Designing a minibinder against a cytochrome c domain

A surface made mostly of loops, rich in proline and glycine, offers a binder few side chains to grip. That is the problem at this site on a cytochrome c domain-containing protein from Alphaproteobacteria, where backbone groups lie among nonpolar patches, a tryptophan and a few charges. All structures and binding effects described here are computed predictions, and none is a laboratory measurement.

Target sequence: MLAIAGSAQAQDCAPQAFAPCQACHALTPDAGTRPGPQLAGVVGRPVAGDPGFDYSPALRTARDRGDVWTRDRLDTFLSDPEAMYPGLWMGSPPIRDANLRSALLCVLERGR

Starting binder, 80 residues: QSSLNFSKEEKVLLKAYLLLKKKGIDVNKLENMTKVVEEMRKYFKRPEVIELMKANGVDYTDTNTLIQKMFRVARKVAKQ

The predicted pose of the binder on its target:
Amino acid sequence: MLAIAGSAQAQDCAPQAFAPCQACHALTPDAGTRPGPQLAGVVGRPVAGDPGFDYSPALRTARDRGDVWTRDRLDTFLSDPEAMYPGLWMGSPPIRDANLRSALLCVLERGR
Amino acid sequence: QSSLNFSKEEKVLLKAYLLLKKKGIDVNKLENMTKVVEEMRKYFKRPEVIELMKANGVDYTDTNTLIQKMFRVARKVAKQ
């Protein structure tokens, strides 16, 4: 039986791709210790959902209308954060490289 | 009219942004984020900078918020 390893995609996380993000974002429940909110379990959670973090008005508005961080919403957000939420406080430039975005989403889903 | 107006707080934060520019650290590059945060943590803890923030009514006790707000000023400058 020949098994084509279709699950190799699950091992395509590139943890080093997240290193610049760690300057502002913890991957552990670590509220208040970095300039940006902690991202543990962020996939599936409400936008602006960390009660220990002071979010920009644009993100608070998204929270109030019930927006949730799906994988797709995060992908779109990373591709152009300012376009999705004009006036947000996060300083990240658009990440136009879809492979880089996929690597980051892998990290966010796995926590590492 | 017309040109961006900076509040007292934003003028203080602009000095932080200008220090990064003087050091050649581009805040719009992902690879620089660790260096940006490291430099700003040092900068906002300098006694003379704390006195500047006090003199301008800027809350100097939360460095992470100061760094977040510095990025807002950098974005405002980039829109010129």

Target residues are always labelled as such; all others belong to the binder. In the starting model, helix 2 lays L30, M33 and V37 across target P20, A23, P35, P93 and I95. Helix 4 runs from N64 and I67 on target P35, past Q68 and R72 on target W89 and F71 and R75 on target G91, to K79 at target E82. Each round applies script-chosen edits to the best design so far, called the reference.

1. N64→T, R72→Q and K79→E go in together, and the predicted verdict is a loss. In the reference, N64 hydrogen-bonds to the backbone of target T33, R72 lies against target W89, and K79 pairs with target E82. The variant cannot be placed reliably. A glutamate facing target E82 would plausibly be repelled, but the three effects cannot be separated.

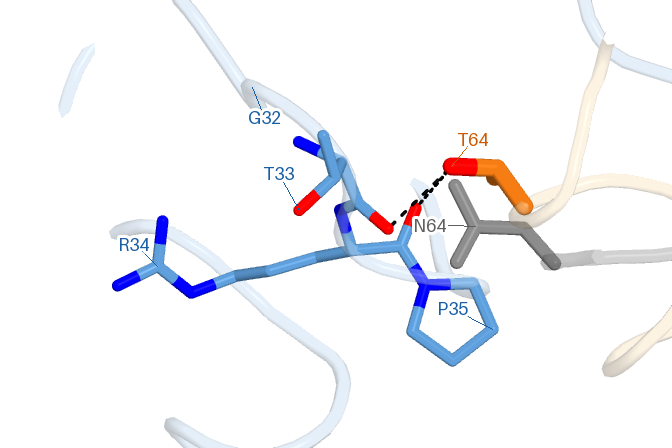
N64→T beside target G32, T33, R34 and P35, with the old side chain gray, the new one orange and target residues blue. Throughout, dashed lines are the polar contacts of just the one model drawn; only those that persist from model to model count as bonds in the text.

2. Following R41→Y, predicted binding is essentially unaltered. The arginine on helix 2 only grazes target A23 and T33 to P35, and the tyrosine skims the latter stretch just as lightly. Elsewhere, R75 trades its packing against target G91 for a hydrogen bond to the backbone of target L88. The starting design remains the reference.

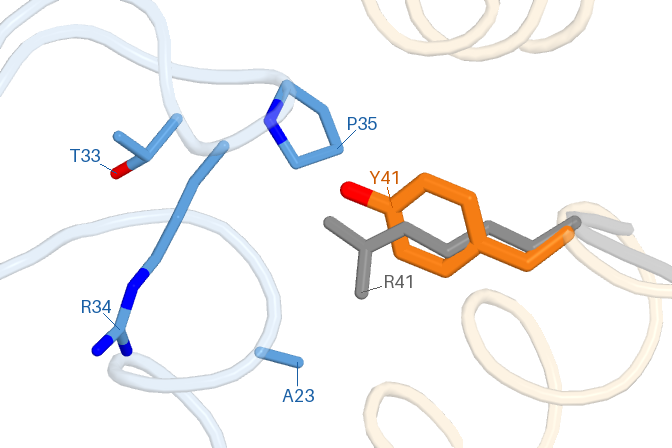
R41→Y with target A23, T33, R34 and P35.

3. For T65→K, the computed call is no real difference. The threonine on helix 4 has no steady partner, and the lysine just reaches target D54. Their charges are complementary, but so glancing an encounter probably contributes little, and the edit is not kept.

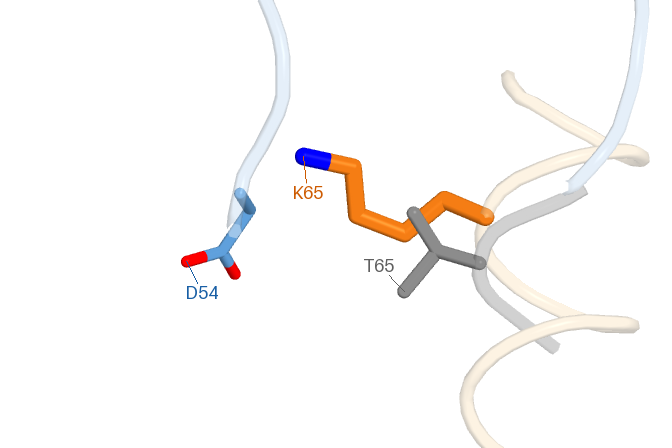
T65→K with target D54.

4. Predicted binding after Q68→G improves. The glutamine rests on target W89, which glycine hardly touches, yet T65 now settles against that ring and R41 gains a hydrogen bond to the backbone of target T33. Glycine usually costs a helix some stability, so the likely compensation is that removing the side chain lets its neighbours seat better. R75 stops packing against target G91, and D62 comes close to the like charge of target D54. This design becomes the reference.

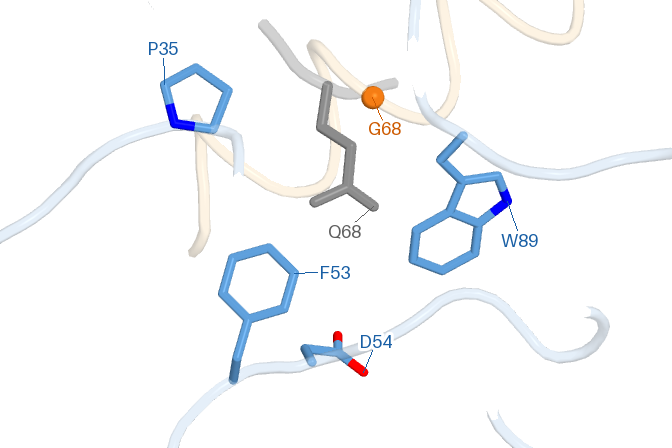
Q68→G with target P35, F53, D54 and W89.

5. V27→A, V37→L and F71→H are assessed together, and the predicted verdict is a large loss. V27 only brushes target G91, whereas V37 fits against target A23 and P35, and F71 covers target G91. No dependable pose emerges. Leucine may crowd its spot, and histidine may be too polar to replace a phenyl ring lying on glycine, but neither is tested alone.

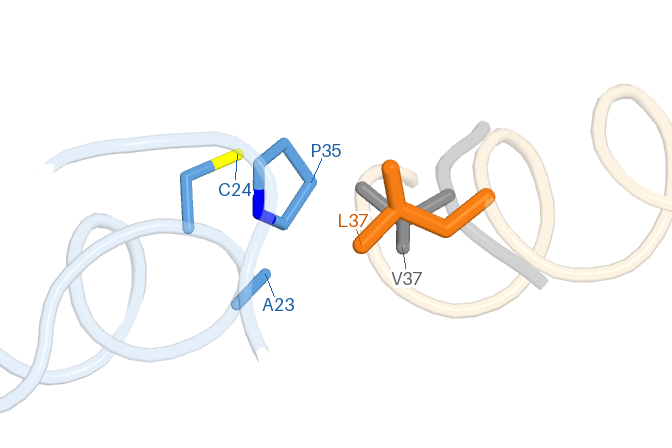
V37→L with target A23, C24 and P35.

6. Following L30→A, R72→F and R75→F, predicted binding is sharply reduced. In the reference, L30 touches target S92, P93 and I95, and R72 lies along target G87 and W89. R75 forms a salt bridge with target E82 and hydrogen-bonds to the backbone of target L88 and M90. Phenylalanine can make none of those polar bonds, and alanine offers less nonpolar surface than leucine. Either could matter, though the variant's placement is too uncertain to tell.

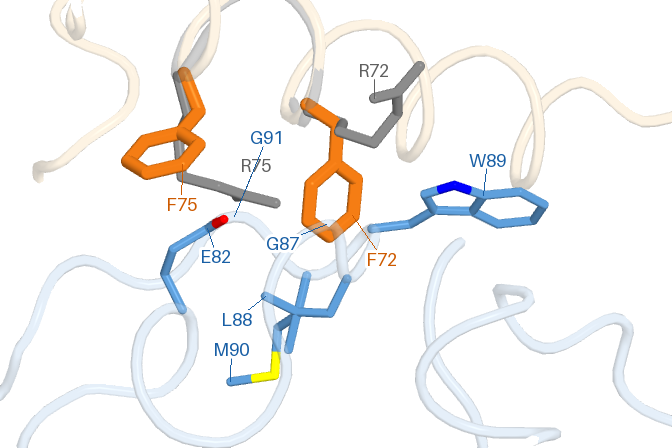
R75→F and R72→F, laid onto the earlier design's pose, with target E82 and G87 to G91.

7. For K69→S, R75→N and K79→R, the computed call is much worse. K69 normally leans on target W89, while R75 and K79 both pair with target E82. The model settles on no trustworthy arrangement. Arginine preserves the charge at 79, so suspicion falls more naturally on serine and asparagine, which are probably too short to reach the old partners.

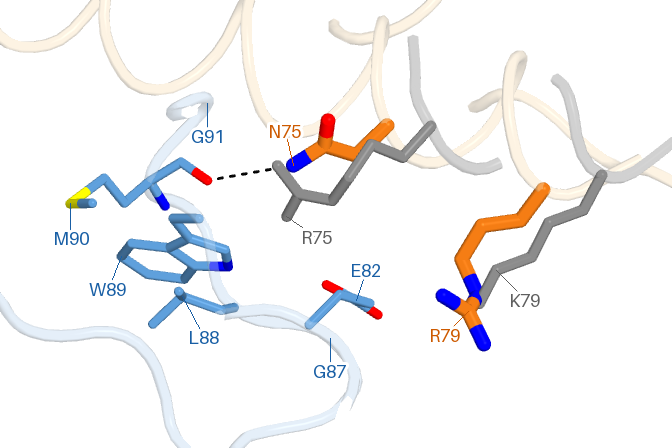
R75→N and K79→R with target E82 and G87 to G91.

8. Modelled binding after L30→Y deteriorates severely. The leucine sits against target S92, P93 and I95, and this edit alone leaves the complex without a convincing pose. A reasonable inference is that this largely nonpolar patch suits a compact aliphatic group and cannot accommodate a longer, rigid ring with a hydroxyl at its tip.

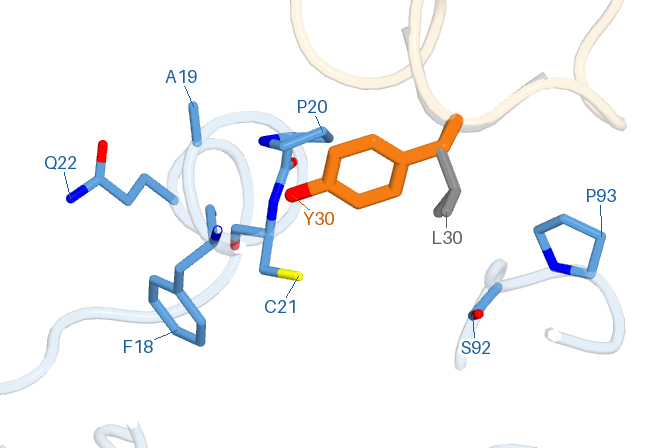
L30→Y, laid onto the earlier design's pose, with target F18 to Q22, S92 and P93.

9. N28→M, T34→N and R75→S go in as a set, and the predicted verdict is a heavy loss. N28 and T34 make only marginal contact, with target P93 and A23 respectively. The variant's contacts cannot be read with confidence. Losing the bonds from R75 to target E82, L88 and M90 is the simplest explanation, although the other edits may contribute.

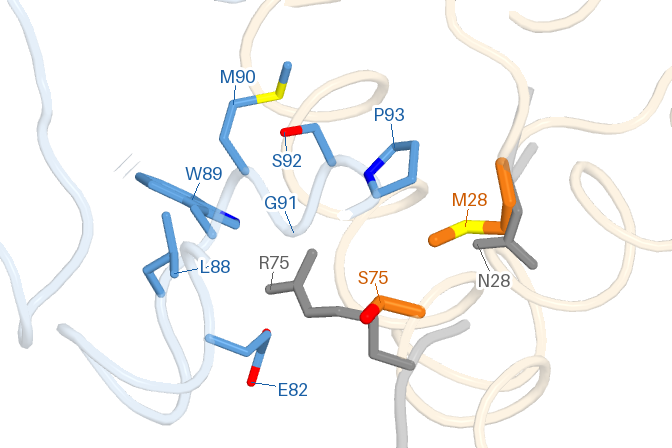
R75→S and N28→M with target E82 and L88 to P93.

10. Following R41→Y, T65→K and F71→M, computed binding is reduced. Tyrosine gives up the hydrogen bond from R41 to the backbone of target T33. K65 stays on target W89 and adds a salt bridge to target D54, and methionine still covers target G91. D62 is no longer close to target D54, but V37 leaves target P35 and R75 loses its salt bridge to target E82. The losses apparently outweigh the new ion pair.

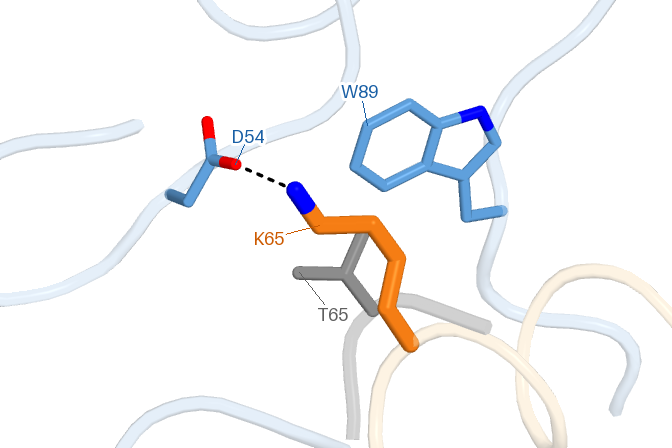
T65→K with target D54 and W89.

11. For G68→E, the modelled call is far worse. Glutamate puts a side chain back on target W89, and T65 loses its hold on the ring while V37 slips off target P35. R75 returns to target G91 and D62 moves away from target D54, so much of round 4 is reversed. Both glutamine and glutamate fare worse than glycine, suggesting that bulk here obstructs the fit, perhaps with a further cost from the charge.

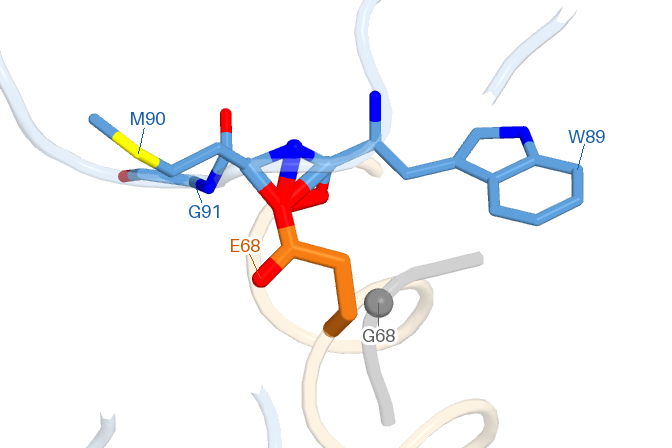
G68→E with target W89, M90 and G91.

12. Predicted binding after K69→Y deteriorates steeply. The lysine lies against target W89, where a flexible chain with a positive tip can suit an indole ring. Tyrosine might seem a natural partner for tryptophan, but the variant has no well-defined pose. Either its rigid bulk or the missing charge could be responsible.

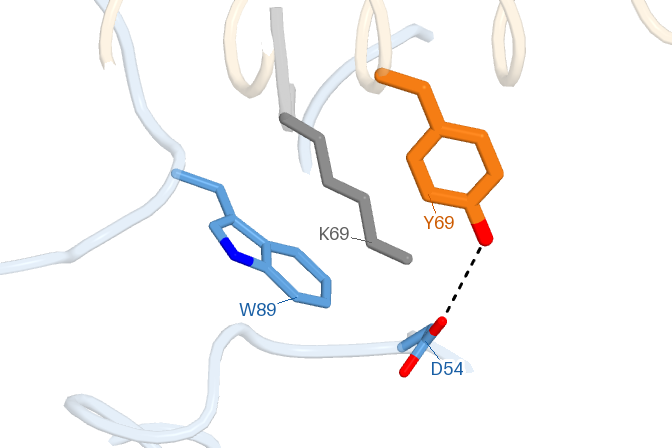
K69→Y with target D54 and W89.

13. N28→I, M33→W and R75→Y are tried together, and the computed verdict is a large loss. In the reference, N28 skims target P93 and M33 skims target P20 and A23. Tryptophan adds considerable bulk, and tyrosine cannot reproduce the salt bridge from R75 to target E82, though no reliable structure confirms either problem. Every set that replaces R75 has fared badly, always with other edits present.

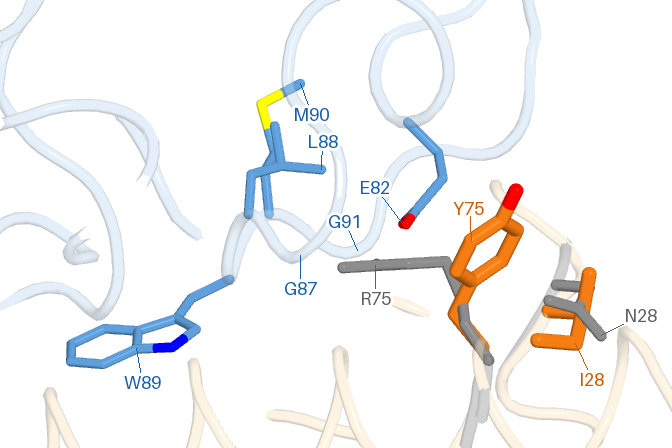
R75→Y and N28→I, laid onto the earlier design's pose, with target E82 and G87 to G91.

14. Following L30→I, R41→K and N64→S, expected binding is greatly reduced. These look conservative, but each alters a working contact: L30 at target S92, P93 and I95, R41 at the backbone of target T33, and N64 at the backbone of target R34. The binder's position becomes uncertain. Packing and backbone hydrogen bonds depend on shape and reach, which may be why chemical similarity is insufficient.

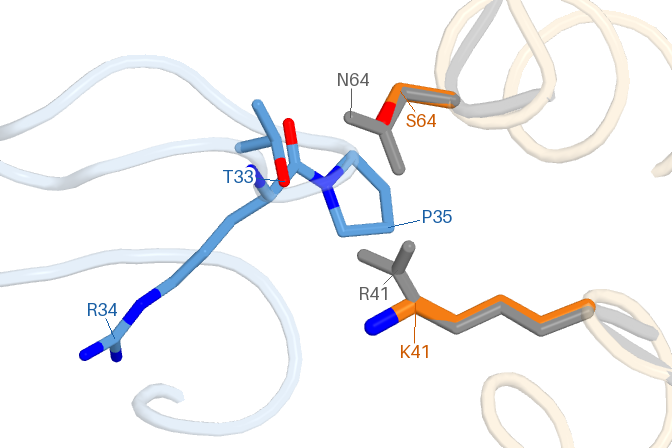
N64→S and R41→K, laid onto the earlier design's pose, with target T33, R34 and P35.

15. For E38→D, D62→N and T63→I, the predicted call is far better. Positions 38 and 63 have no steady target contact before or after. In the loop before helix 4, D62 holds a negative charge near target D54, whereas asparagine is similar in size, neutral, and touches it only lightly. Relief of that repulsion is the most visible explanation, but it is not isolated, and the other edits could act through the binder's own fold. All three join G68 in the new reference.

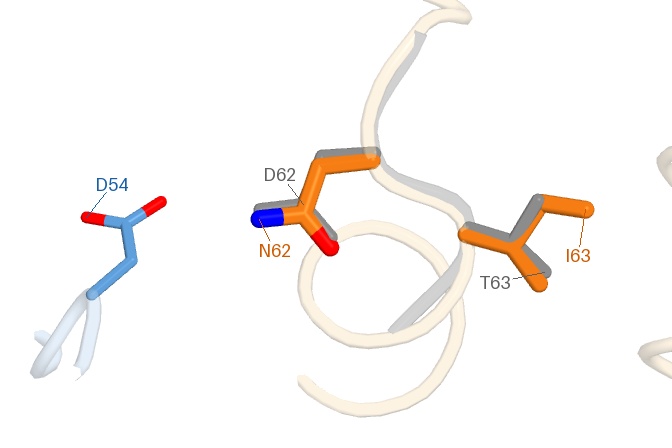
D62→N and T63→I with target D54.

16. Computed binding after T65→K deteriorates markedly. In this reference, T65 hydrogen-bonds to target D54 while resting on target W89. Lysine touches both and forms a salt bridge with the aspartate, but N64 loses a hydrogen bond to the backbone of target G32. The same edit is neutral in round 3, where threonine has no steady partner. Here it seems to disturb a fit that the short side chain already satisfies.

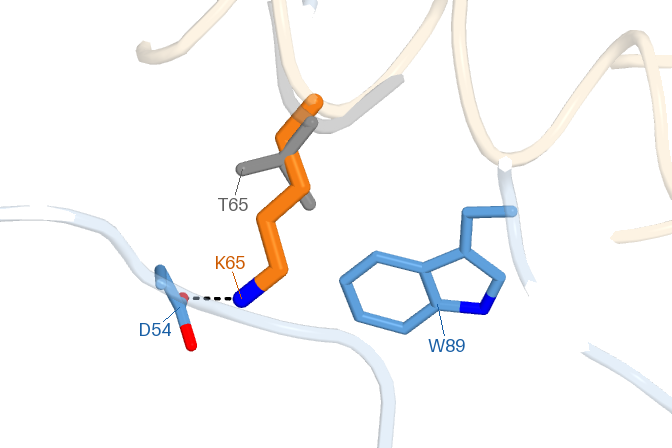
T65→K with target D54 and W89.

17. N28→S is assessed alone, and the predicted verdict is neutral. Both small polar side chains sit in a binder loop and make only fleeting contact with target P93. Little appears to depend on the difference, and the reference keeps its asparagine.

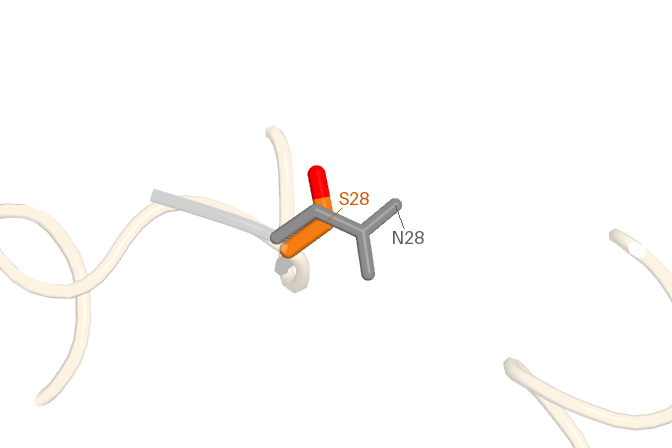
N28→S, with no target residue near enough to be drawn.

18. Following R41→Y, T65→K and K79→R, modelled binding is reduced. R79 preserves the salt bridge to target E82, K65 replaces the hydrogen bond to target D54 with an ion pair, and Y41 forfeits the bond to the backbone of target T33. The drop is smaller than with T65→K alone, which these contacts do not explain. None of the edits is kept.

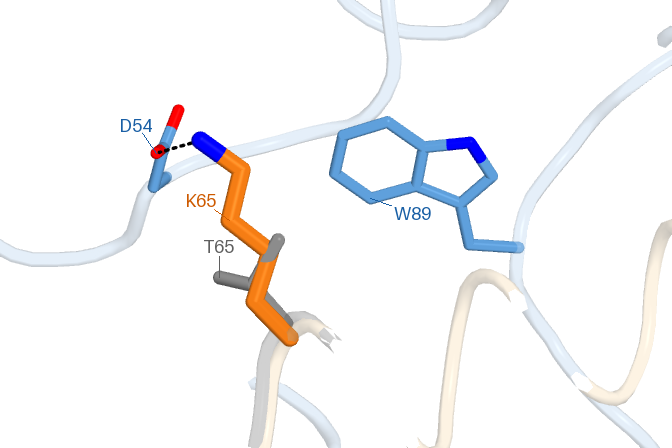
T65→K with target D54 and W89.

The best design overall comes from round 15 and carries E38→D, D62→N, T63→I and Q68→G. It is predicted to bind far better than the start, and its interface is modelled with confidence.

Final binder: QSSLNFSKEEKVLLKAYLLLKKKGIDVNKLENMTKVVDEMRKYFKRPEVIELMKANGVDYTNINTLIGKMFRVARKVAKQ

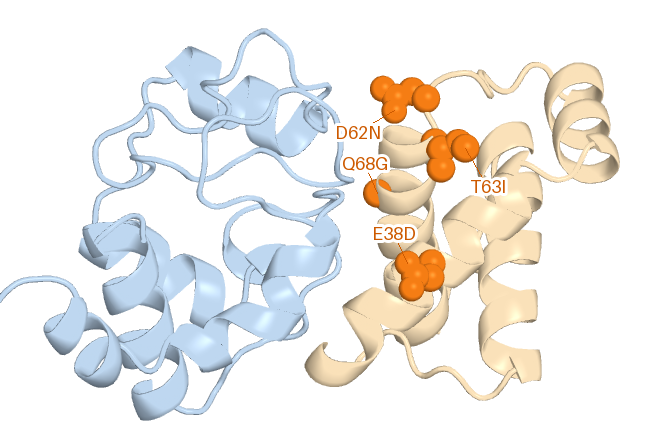
The whole final complex, with the target pale blue, the binder pale orange and the side chains that differ from the start as orange spheres.

The predictions favor a binder that combines close nonpolar packing with hydrogen bonds to the target's loop backbone. L30 covers target P20 and P93, V37 and I67 meet target P35, and F71 lies on target G91. R41 and N64 supply polar groups that reach the backbone of target G32 to R34. Long, positive side chains at 75 and 79 pair with target E82, and R75 also bonds to the backbone of target L88 and M90. Most of these preferences rest on modelled contacts and combined edits, so their individual weights are uncertain.

Single edits give clearer guidance around target W89, where the predictions favor glycine at 68, a flexible lysine at 69, and a short threonine at 65 that also hydrogen-bonds to target D54. A neutral residue at 62 probably suits that aspartate better than another acid. The predictions argue against long side chains at 68, tyrosine at 30 or 69, replacing R75, and trading a well-seated T65 for a salt bridge.